Biochemist: The target is a nucleotidyltransferase domain-containing protein from Chitinophagaceae.

Its sequence is: MKDQIHHTIKSMVNSFLPNAQVLLFGSRARGESTIDSDYDLLVITRETYAPRVKMNWESKIRKALVNELNLPFDVIIQSEKEVSQKKNLSGHIVYYAMKEAVEI

The starting nanobody, numbered sequentially rather than by an antibody scheme, is: EVQLVESGGGVVQPGGSLRLSCAASGFTFSLSKMYWYRQAAGIERELIASIHYDGTTFYADSVKGRFTISRDNSENTMYLQMNSLRAEDTGLYYCVKKPGLGGFPSPGYGAKHWGQGTLVTVSS

Co-folded model of the target and the binder:
Amino acid sequence: MKDQIHHTIKSMVNSFLPNAQVLLFGSRARGESTIDSDYDLLVITRETYAPRVKMNWESKIRKALVNELNLPFDVIIQSEKEVSQKKNLSGHIVYYAMKEAVEI
Amino acid sequence: EVQLVESGGGVVQPGGSLRLSCAASGFTFSLSKMYWYRQAAGIERELIASIHYDGTTFYADSVKGRFTISRDNSENTMYLQMNSLRAEDTGLYYCVKKPGLGGFPSPGYGAKHWGQGTLVTVSS
């Protein structure tokens, strides 16, 4: 059963980054969320972007999602390569996100 | 060490205004997501507003239109402008920092960092 909110998130992210995979992590993925919890999104792209370019896309996507859904969002963009490199680094957010992430 | 120090709370009549401040240190404030939470007696903590590093804001429905969150990265300070205050706004207001996101590695999943709170009392 798919959540209407998840469908909207996926559609909106893909309108900016058409081939990106979208994962939900954090308290909402763990089933520990409250109504006020952030939607923590890991957006996985085929291309690796420079940090400044990632921040620009993250900002655009975050603002669009908040405007459309009136919910708190956080967005992190990582390429497939970056995920592969970082998912085994215990100090990195990708490590924690990939342990609990749910694809939407 | 992360430190978050709230100030600006006090006693105000309904319809009045207050401005809260949160002085932050021990982390890169300009890259952090920050929140205001409040807690009335006998109620769980409630998120009332958040602000991301790029200025993106979120407001709970209970405060939207009356409260404005802002940040000054040059002063490492977050603010909450509270207008048109009501009795139900009474509570302890906390400055809160989201754990390590935004590309700089940290566990990201430790507890949020909380200040000690500043008390707001709205009464006639």

Structural biologist: The structures and binding outcomes here all come from computation, not measurement.

Biochemist: Would Leu31Asp + Tyr53Asn + Leu101Phe + Tyr109Ala tighten or loosen the binder's grip?

Structural biologist: Neither, by prediction, so the starting design stays. Binder Tyr53 gives up packing on target Met55, Leu101 on target Ile93, and Tyr109 on target Ile93 and Tyr96. Position 31 has no steady contact either way. The pose shifts, bringing binder Lys33 to target Asp74 and binder Phe104 to target Phe25, which may offset the losses.

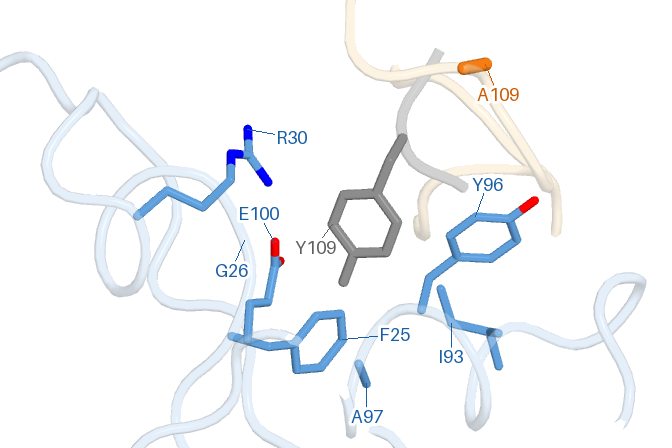
Tyr109Ala near target Ile93 and Tyr96, with the old side chain gray, the new one orange and target residues blue. Each close-up shows one of several predicted models, with close polar atoms joined by dashes; the discussion ignores those that don't recur across predictions.

Biochemist: How does Lys33Val + Tyr35Asp compare with the starting design?

Structural biologist: It is predicted to underperform badly, with no reliable pose. In the binder's CDR1, Lys33 forms a salt bridge with target Asp38 and hydrogen-bonds to the target's Phe73 backbone, while Tyr35 hydrogen-bonds to the same aspartate. The mutations remove a positive charge and add a negative one, probably turning attraction into repulsion.

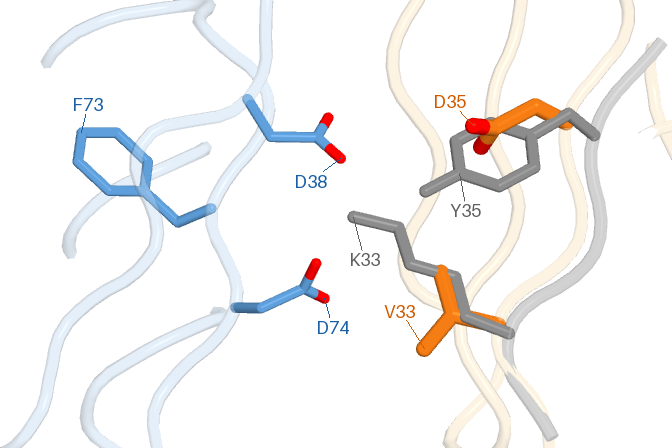
Lys33Val + Tyr35Asp near target Asp38, Phe73 and Asp74.

Biochemist: Where does Asp54Tyr + Pro107Leu stand?

Structural biologist: Far behind the start in predicted binding, and it cannot be placed with confidence. Binder Asp54 pairs with target Arg62 and hydrogen-bonds to target Ser59, and a bulky, neutral tyrosine cannot keep that salt bridge. Binder Pro107 rests on target Tyr96, so either mutation could contribute.

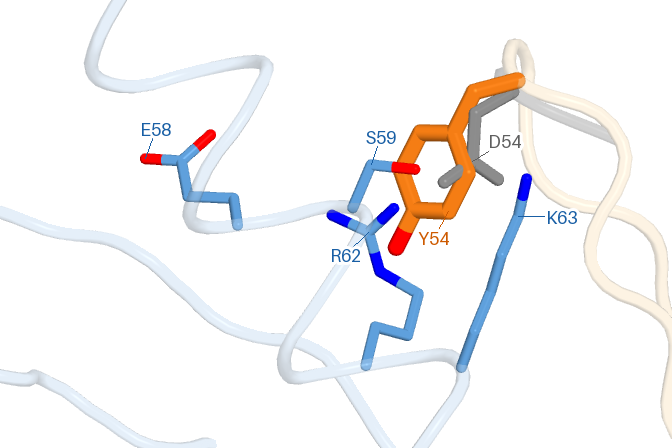
Asp54Tyr laid onto the earlier design's pose, near target Ser59 and Arg62.

Biochemist: Does Thr57Ile + Gly102Arg + Phe104Ala + Pro107Gly improve affinity?

Structural biologist: Yes, predicted affinity improves, making this the best design so far. In CDR3, the new Arg102 forms a salt bridge with target Glu58, although the target's positive Lys54 is close. Binder Ile57 and Ala104 only graze the target, and Gly107 loses the proline's packing on target Tyr96. The salt bridge is a plausible source of the gain, but this trial does not isolate it.

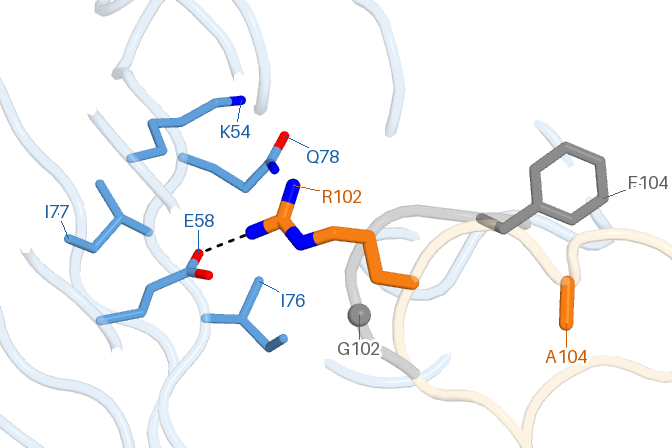
Gly102Arg + Phe104Ala near target Lys54 and Glu58.

Biochemist: Would Thr56Ser + Arg102Gly + Pro105Phe + Gly108Leu bind more weakly or more strongly than that design?

Structural biologist: Much more weakly, the prediction says, with no dependable pose. The salt bridge to target Glu58 goes with the arginine. Serine also lacks the methyl group of binder Thr56, which lies against Arg62, Lys63 and Val66 on a target helix. The other mutations add bulk where the binder only skims the surface.

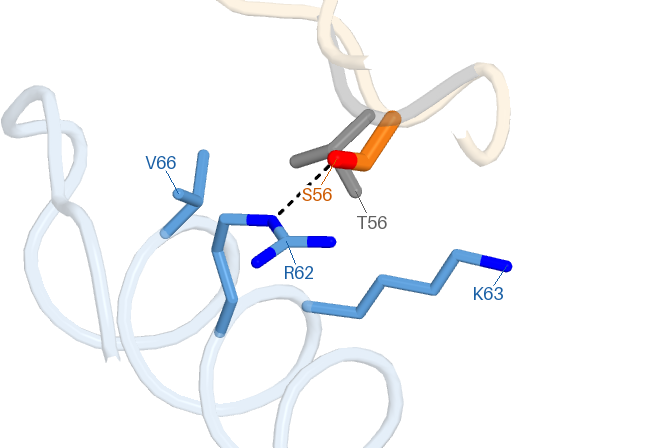
Thr56Ser near target Arg62, Lys63 and Val66.

Biochemist: Would Thr56Ile + Phe58Tyr + Lys98Arg + Ala104Ser outcompete the best design so far?

Structural biologist: No, it is expected to lose. Binder Arg98 keeps the lysine's salt bridges to target Asp38, Asp40 and Asp74, and Ser104 remains marginal. Binder Tyr58 gains a hydrogen bond to target Asp36, but binder Leu47 loses its backbone bond to that residue. Binder Ile56 no longer packs against target Arg62, nor binder Asp54 against target Ser59, so a poorer fit along the helix may be part of the cost.

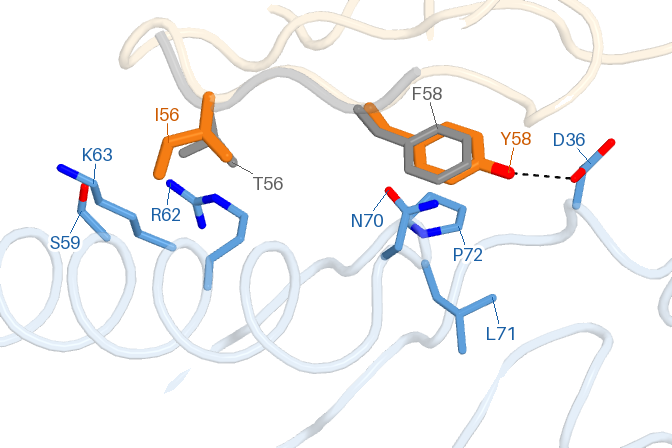
Phe58Tyr + Thr56Ile near target Asp36, Arg62, Lys63 and Pro72.

Biochemist: Would Tyr53Ser + Phe58Tyr tighten or loosen the grip?

Structural biologist: Likely neither, as modelled, so they are not kept. Binder Ser53 loses the tyrosine's contact with target Met55, which suggests that contact is dispensable. Either ring at binder position 58 lies against the target loop of Asn70, Leu71 and Pro72.

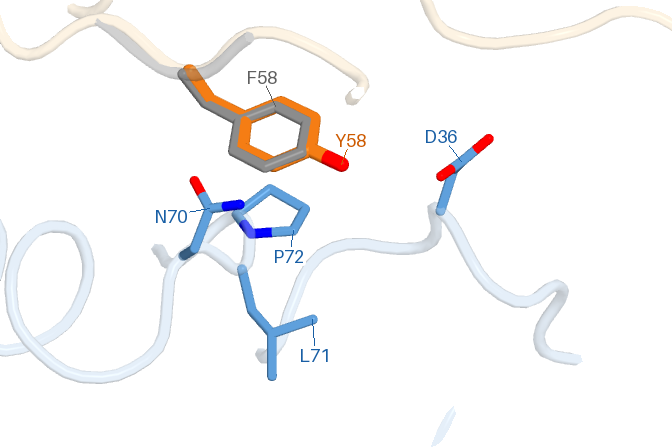
Phe58Tyr near target Asp36, Asn70, Leu71 and Pro72.

Biochemist: How does Tyr35Lys + Phe58Tyr compare with the best design so far?

Structural biologist: It probably matches it in computed binding, and nothing carries forward. Binder Lys35 replaces the tyrosine's hydrogen bond and packing on target Asp38 with a salt bridge, apparently an even trade. Binder Tyr58 covers the same loop as the phenylalanine.

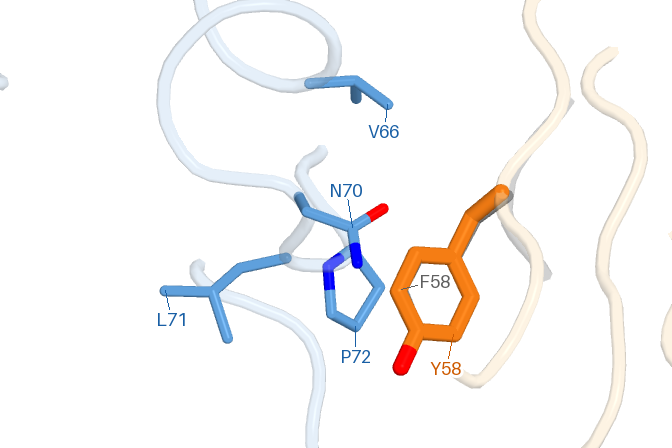
Phe58Tyr near target Val66, Asn70, Leu71 and Pro72.

Biochemist: Where does His52Glu + Thr56Asp + Arg102Gln stand?

Structural biologist: Far behind in the predictions, without a trustworthy pose. Binder His52 lies against target Arg62 and hydrogen-bonds to target Asp74, which a glutamate would probably repel. Binder Asp56 puts a charge where threonine meets the target's hydrophobic Val66, and neutral Gln102 cannot form a salt bridge with target Glu58. Any of these could matter.

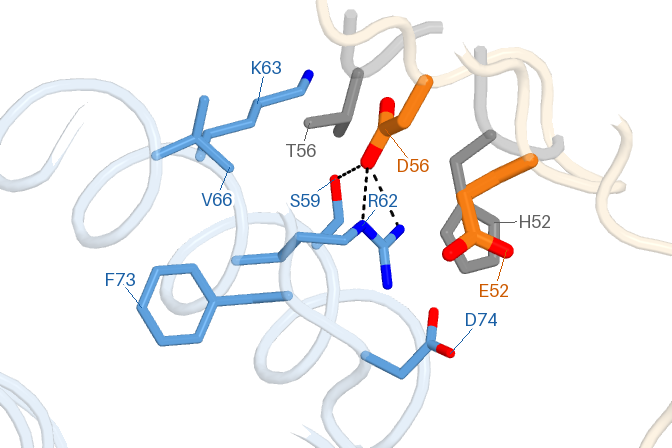
Thr56Asp + His52Glu near target Arg62, Val66 and Asp74.

Biochemist: Does Thr56Tyr + Tyr109Arg improve affinity?

Structural biologist: No, predicted affinity drops sharply, and no convincing pose emerges. Tyrosine may be too large for the place binder Thr56 occupies against the helix. Binder Tyr109 sits against target Phe25, Ile93 and Tyr96, a largely hydrophobic patch that probably suits a ring better than a charge.

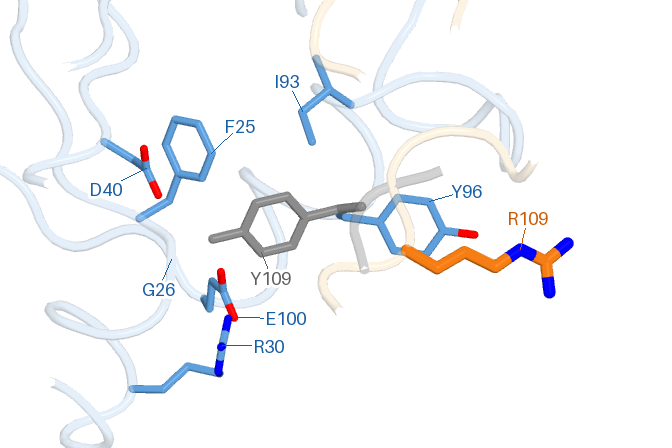
Tyr109Arg near target Phe25, Arg30, Ile93 and Tyr96.

Biochemist: Would Lys98Arg + Ala111Val bind more weakly or more strongly?

Structural biologist: More strongly, by prediction, and it becomes the best design so far. Binder Arg98 keeps the salt bridges to target Asp38 and Asp40 but loses the one to Asp74, while binder His52 gains a hydrogen bond to target Arg62. Position 111 has no steady contact before or after. Arginine's broad charged group may suit the clustered aspartates, but the contacts do not clearly explain the gain, and Lys98Arg also appears in an earlier losing combination.

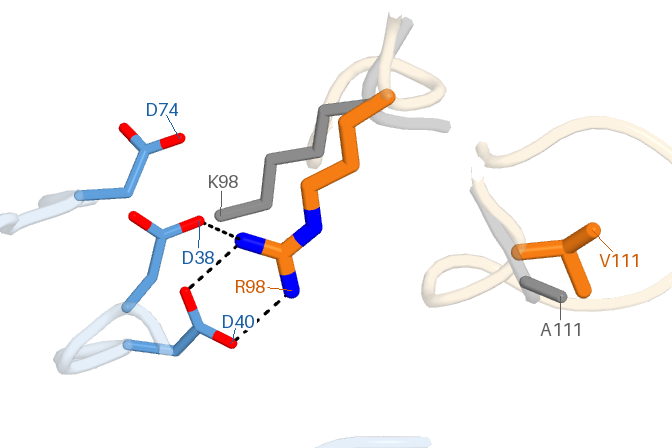
Lys98Arg + Ala111Val, shown with target Asp38, Asp40 and Asp74.

Biochemist: Would Lys33Thr + Phe58Leu + Tyr59Phe outcompete that design?

Structural biologist: No, it is expected to lose heavily, and its pose is uncertain. Threonine cannot replace the salt bridge from binder Lys33 to target Asp38, and Leu58 offers no flat ring to the loop around target Pro72. Binder Tyr59 only brushes target Asn70, so its hydroxyl seems a less likely cause.

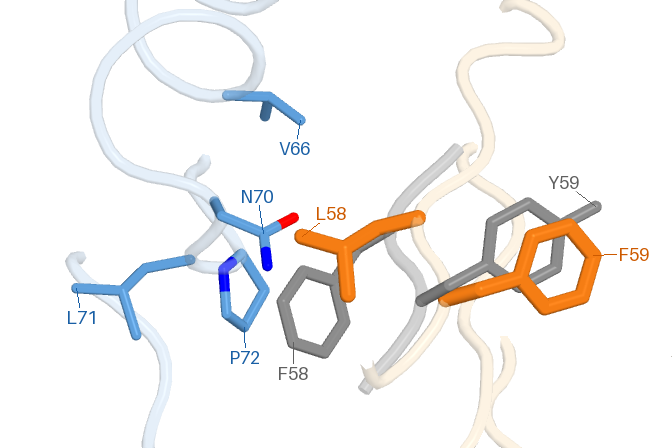
Phe58Leu + Tyr59Phe near target Asn70, Leu71 and Pro72.

Biochemist: Would Gly100Ala + Pro105Ile tighten or loosen the grip?

Structural biologist: Tighten it, as modelled, and both carry forward. Binder Pro105 has no steady contact, whereas Ile105 packs against target Ile93 and Tyr96 and forms a backbone-to-backbone hydrogen bond with target Gly91. Replacing proline frees a backbone NH and adds a branched hydrophobic side chain, either of which may help. Binder Arg98 also regains its salt bridge to target Asp74. Ala100 makes no lasting contact, though it could influence the shape of CDR3.

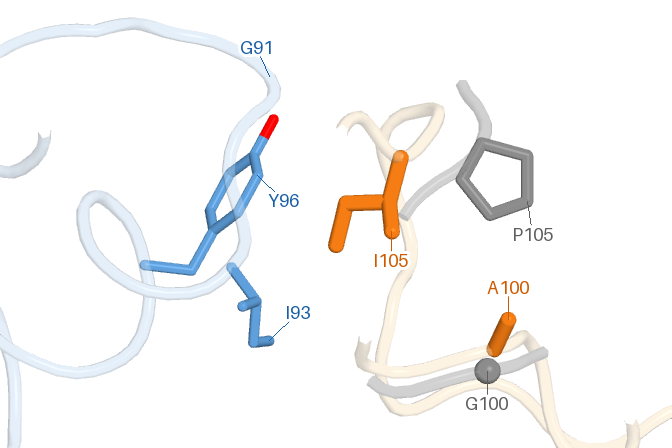
Pro105Ile + Gly100Ala, shown with target Gly91, Ile93 and Tyr96.

Biochemist: How does Thr56Tyr + Gly103Ser compare with the best design so far?

Structural biologist: It is predicted to underperform by a wide margin. Binder Tyr56 keeps target Val66 but loses target Arg62 and Lys63, and binder His52 and Asp54 also lose contacts on that helix. This again suggests the ring is too big. In CDR3, Ser103 loses the glycine's light touch around target His92, and Leu101 leaves target Ile93.

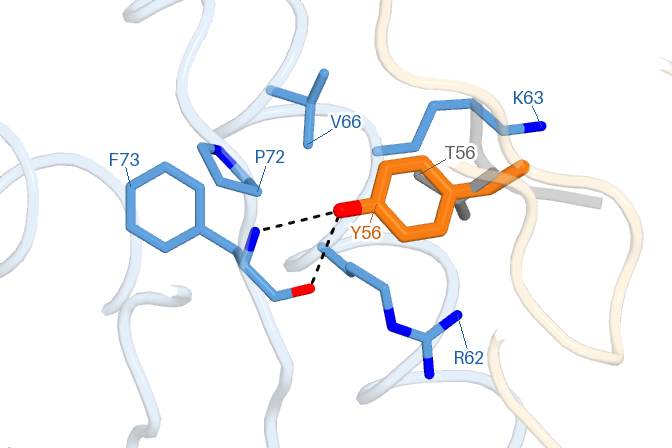
Thr56Tyr near target Arg62, Lys63 and Val66.

Biochemist: Where does Lys33Ile + Tyr35His stand?

Structural biologist: Behind in predicted binding. Binder Ile33 rests against target Asp74, without the lysine's bonds to target Asp38 and Phe73. Binder His35 hardly reaches Asp38, and binder Arg98 loses its salt bridge to Asp74. Binder Leu101 gains packing on target Phe25 and Asp40, apparently too little to replace the polar contacts.

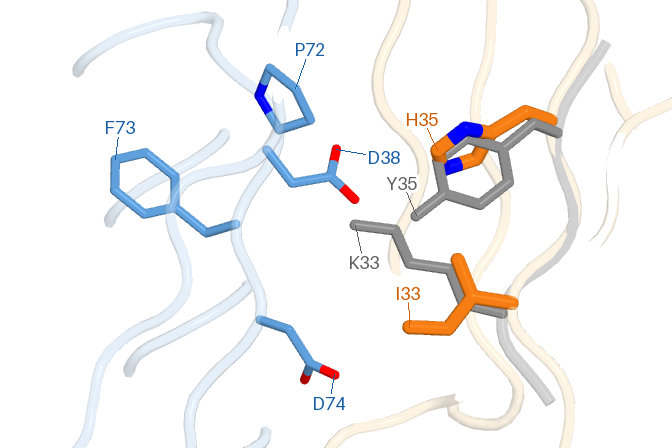
Lys33Ile + Tyr35His near target Asp38, Phe73 and Asp74.

Biochemist: Does Arg98His + Arg102Ile + Gly107Pro improve affinity?

Structural biologist: No, computed affinity falls steeply, with no reliable placement. Binder Arg98 pairs with target Asp38, Asp40 and Asp74, and binder Arg102 with target Glu58. Neither a mostly neutral histidine nor an isoleucine is likely to replace those attractions. Proline also restricts the binder's backbone near target Tyr96.

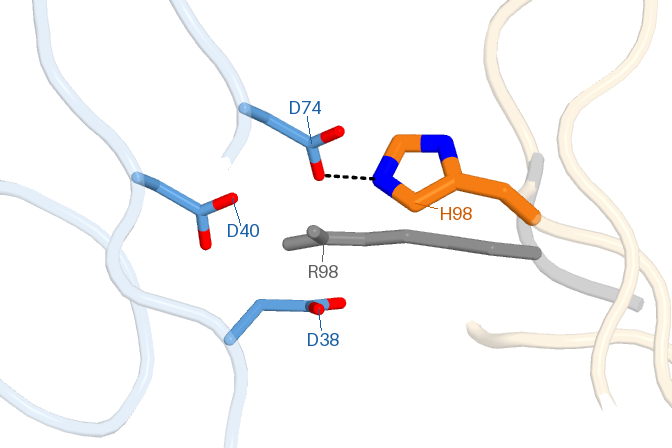
Arg98His near target Asp38, Asp40 and Asp74.

Biochemist: Would Tyr53Leu bind more weakly or more strongly?

Structural biologist: More strongly, the prediction says, so it is kept. The gain belongs to this mutation, yet the contacts do not explain it: binder Tyr53 only grazes target Arg62, and leucine has no steady partner. Elsewhere, binder Leu101 trades target Ile93 for Phe25 and Asp40, binder Arg98 adds packing on target Asp38, and binder Ile105 loses target Gly91 and Ile93. The effect may be indirect.

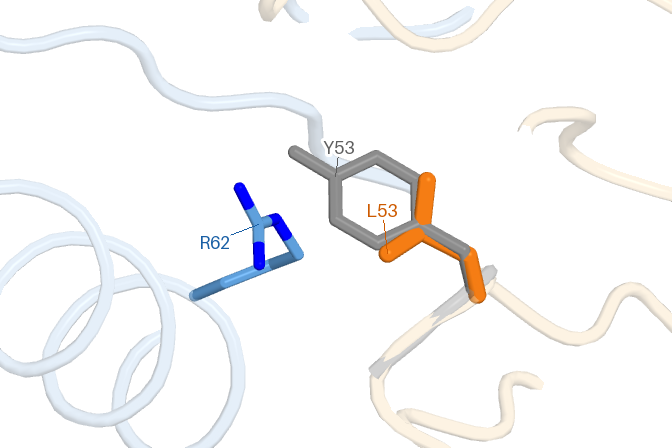
Tyr53Leu near target Arg62.

Biochemist: Would Phe58Tyr alone outcompete the best design so far?

Structural biologist: Plausibly not; they are predicted to be evenly matched, so phenylalanine stays. Both rings lie against target Asn70, Leu71 and Pro72, and the hydroxyl adds no steady contact.

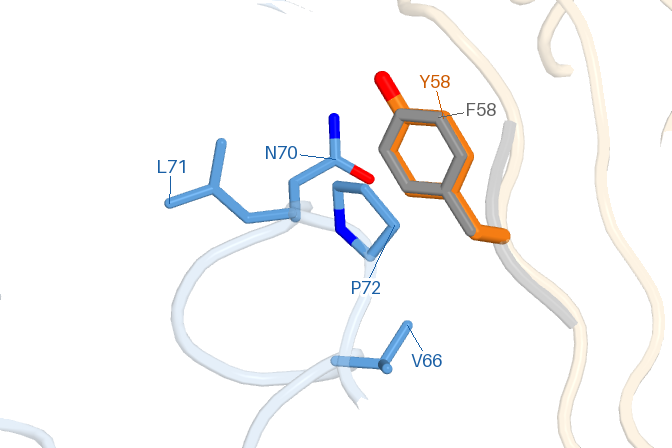
Phe58Tyr beside target Asn70, Leu71 and Pro72.

Biochemist: Would Phe58Tyr + Pro99Glu + Gly103Phe tighten or loosen the grip?

Structural biologist: Tighten it, by prediction, and all are kept. Binder Phe103 packs against target Met55, whereas the glycine has no steady contact, and binder His52 gains packing on target Asp74. Tyr58 keeps the same loop contacts and is neutral alone. The new ring against methionine is a plausible explanation, though Glu99, which like the proline has no steady partner, could help by reshaping CDR3.

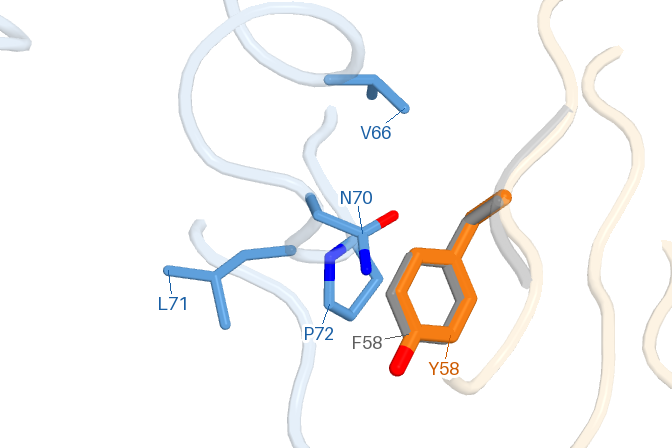
Phe58Tyr with target Val66, Asn70, Leu71 and Pro72.

Biochemist: Which design is best overall?

Structural biologist: That one, which has a confidently modelled interface and is predicted to bind far better than the start. It carries Tyr53Leu + Thr57Ile + Phe58Tyr + Lys98Arg + Pro99Glu + Gly100Ala + Gly102Arg + Gly103Phe + Phe104Ala + Pro105Ile + Pro107Gly + Ala111Val.

Its sequence is: EVQLVESGGGVVQPGGSLRLSCAASGFTFSLSKMYWYRQAAGIERELIASIHLDGTIYYADSVKGRFTISRDNSENTMYLQMNSLRAEDTGLYYCVKREALRFAISGGYGVKHWGQGTLVTVSS

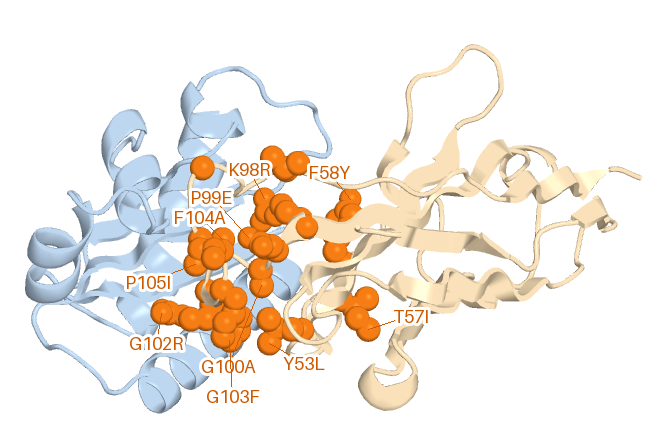
The whole final complex, with the target pale blue, the binder pale orange and side chains that differ from the start as orange spheres.

Biochemist: What does this target want from a binder?

Structural biologist: The predictions favor positive charge facing its acidic residues: binder Lys33 at target Asp38, Arg98 at target Asp38, Asp40 and Asp74, and Arg102 at target Glu58. Binder position 35 seems to need a donor that reaches Asp38, either tyrosine or lysine.

Along the target helix from Ser59 to Val66, they favor binder His52 for hydrogen bonding, Asp54 for its negative charge, and a compact Thr56. Either phenylalanine or tyrosine at binder position 58 suits the neighboring loop. Hydrophobic CDR3 residues complete the interface, with Phe103 on target Met55, and Leu101 and Tyr109 on the patch around target Phe25 and Ile93, although one combination replaces both of the latter without a predicted cost. Leucine is favored over tyrosine at binder position 53, despite lacking a steady contact.

The predictions argue against placing acids opposite the target's aspartates, or replacing binder Lys33, Thr56 or Arg102. Every trial that does so fares worse, though always with several mutations at once, so each position's share remains an inference.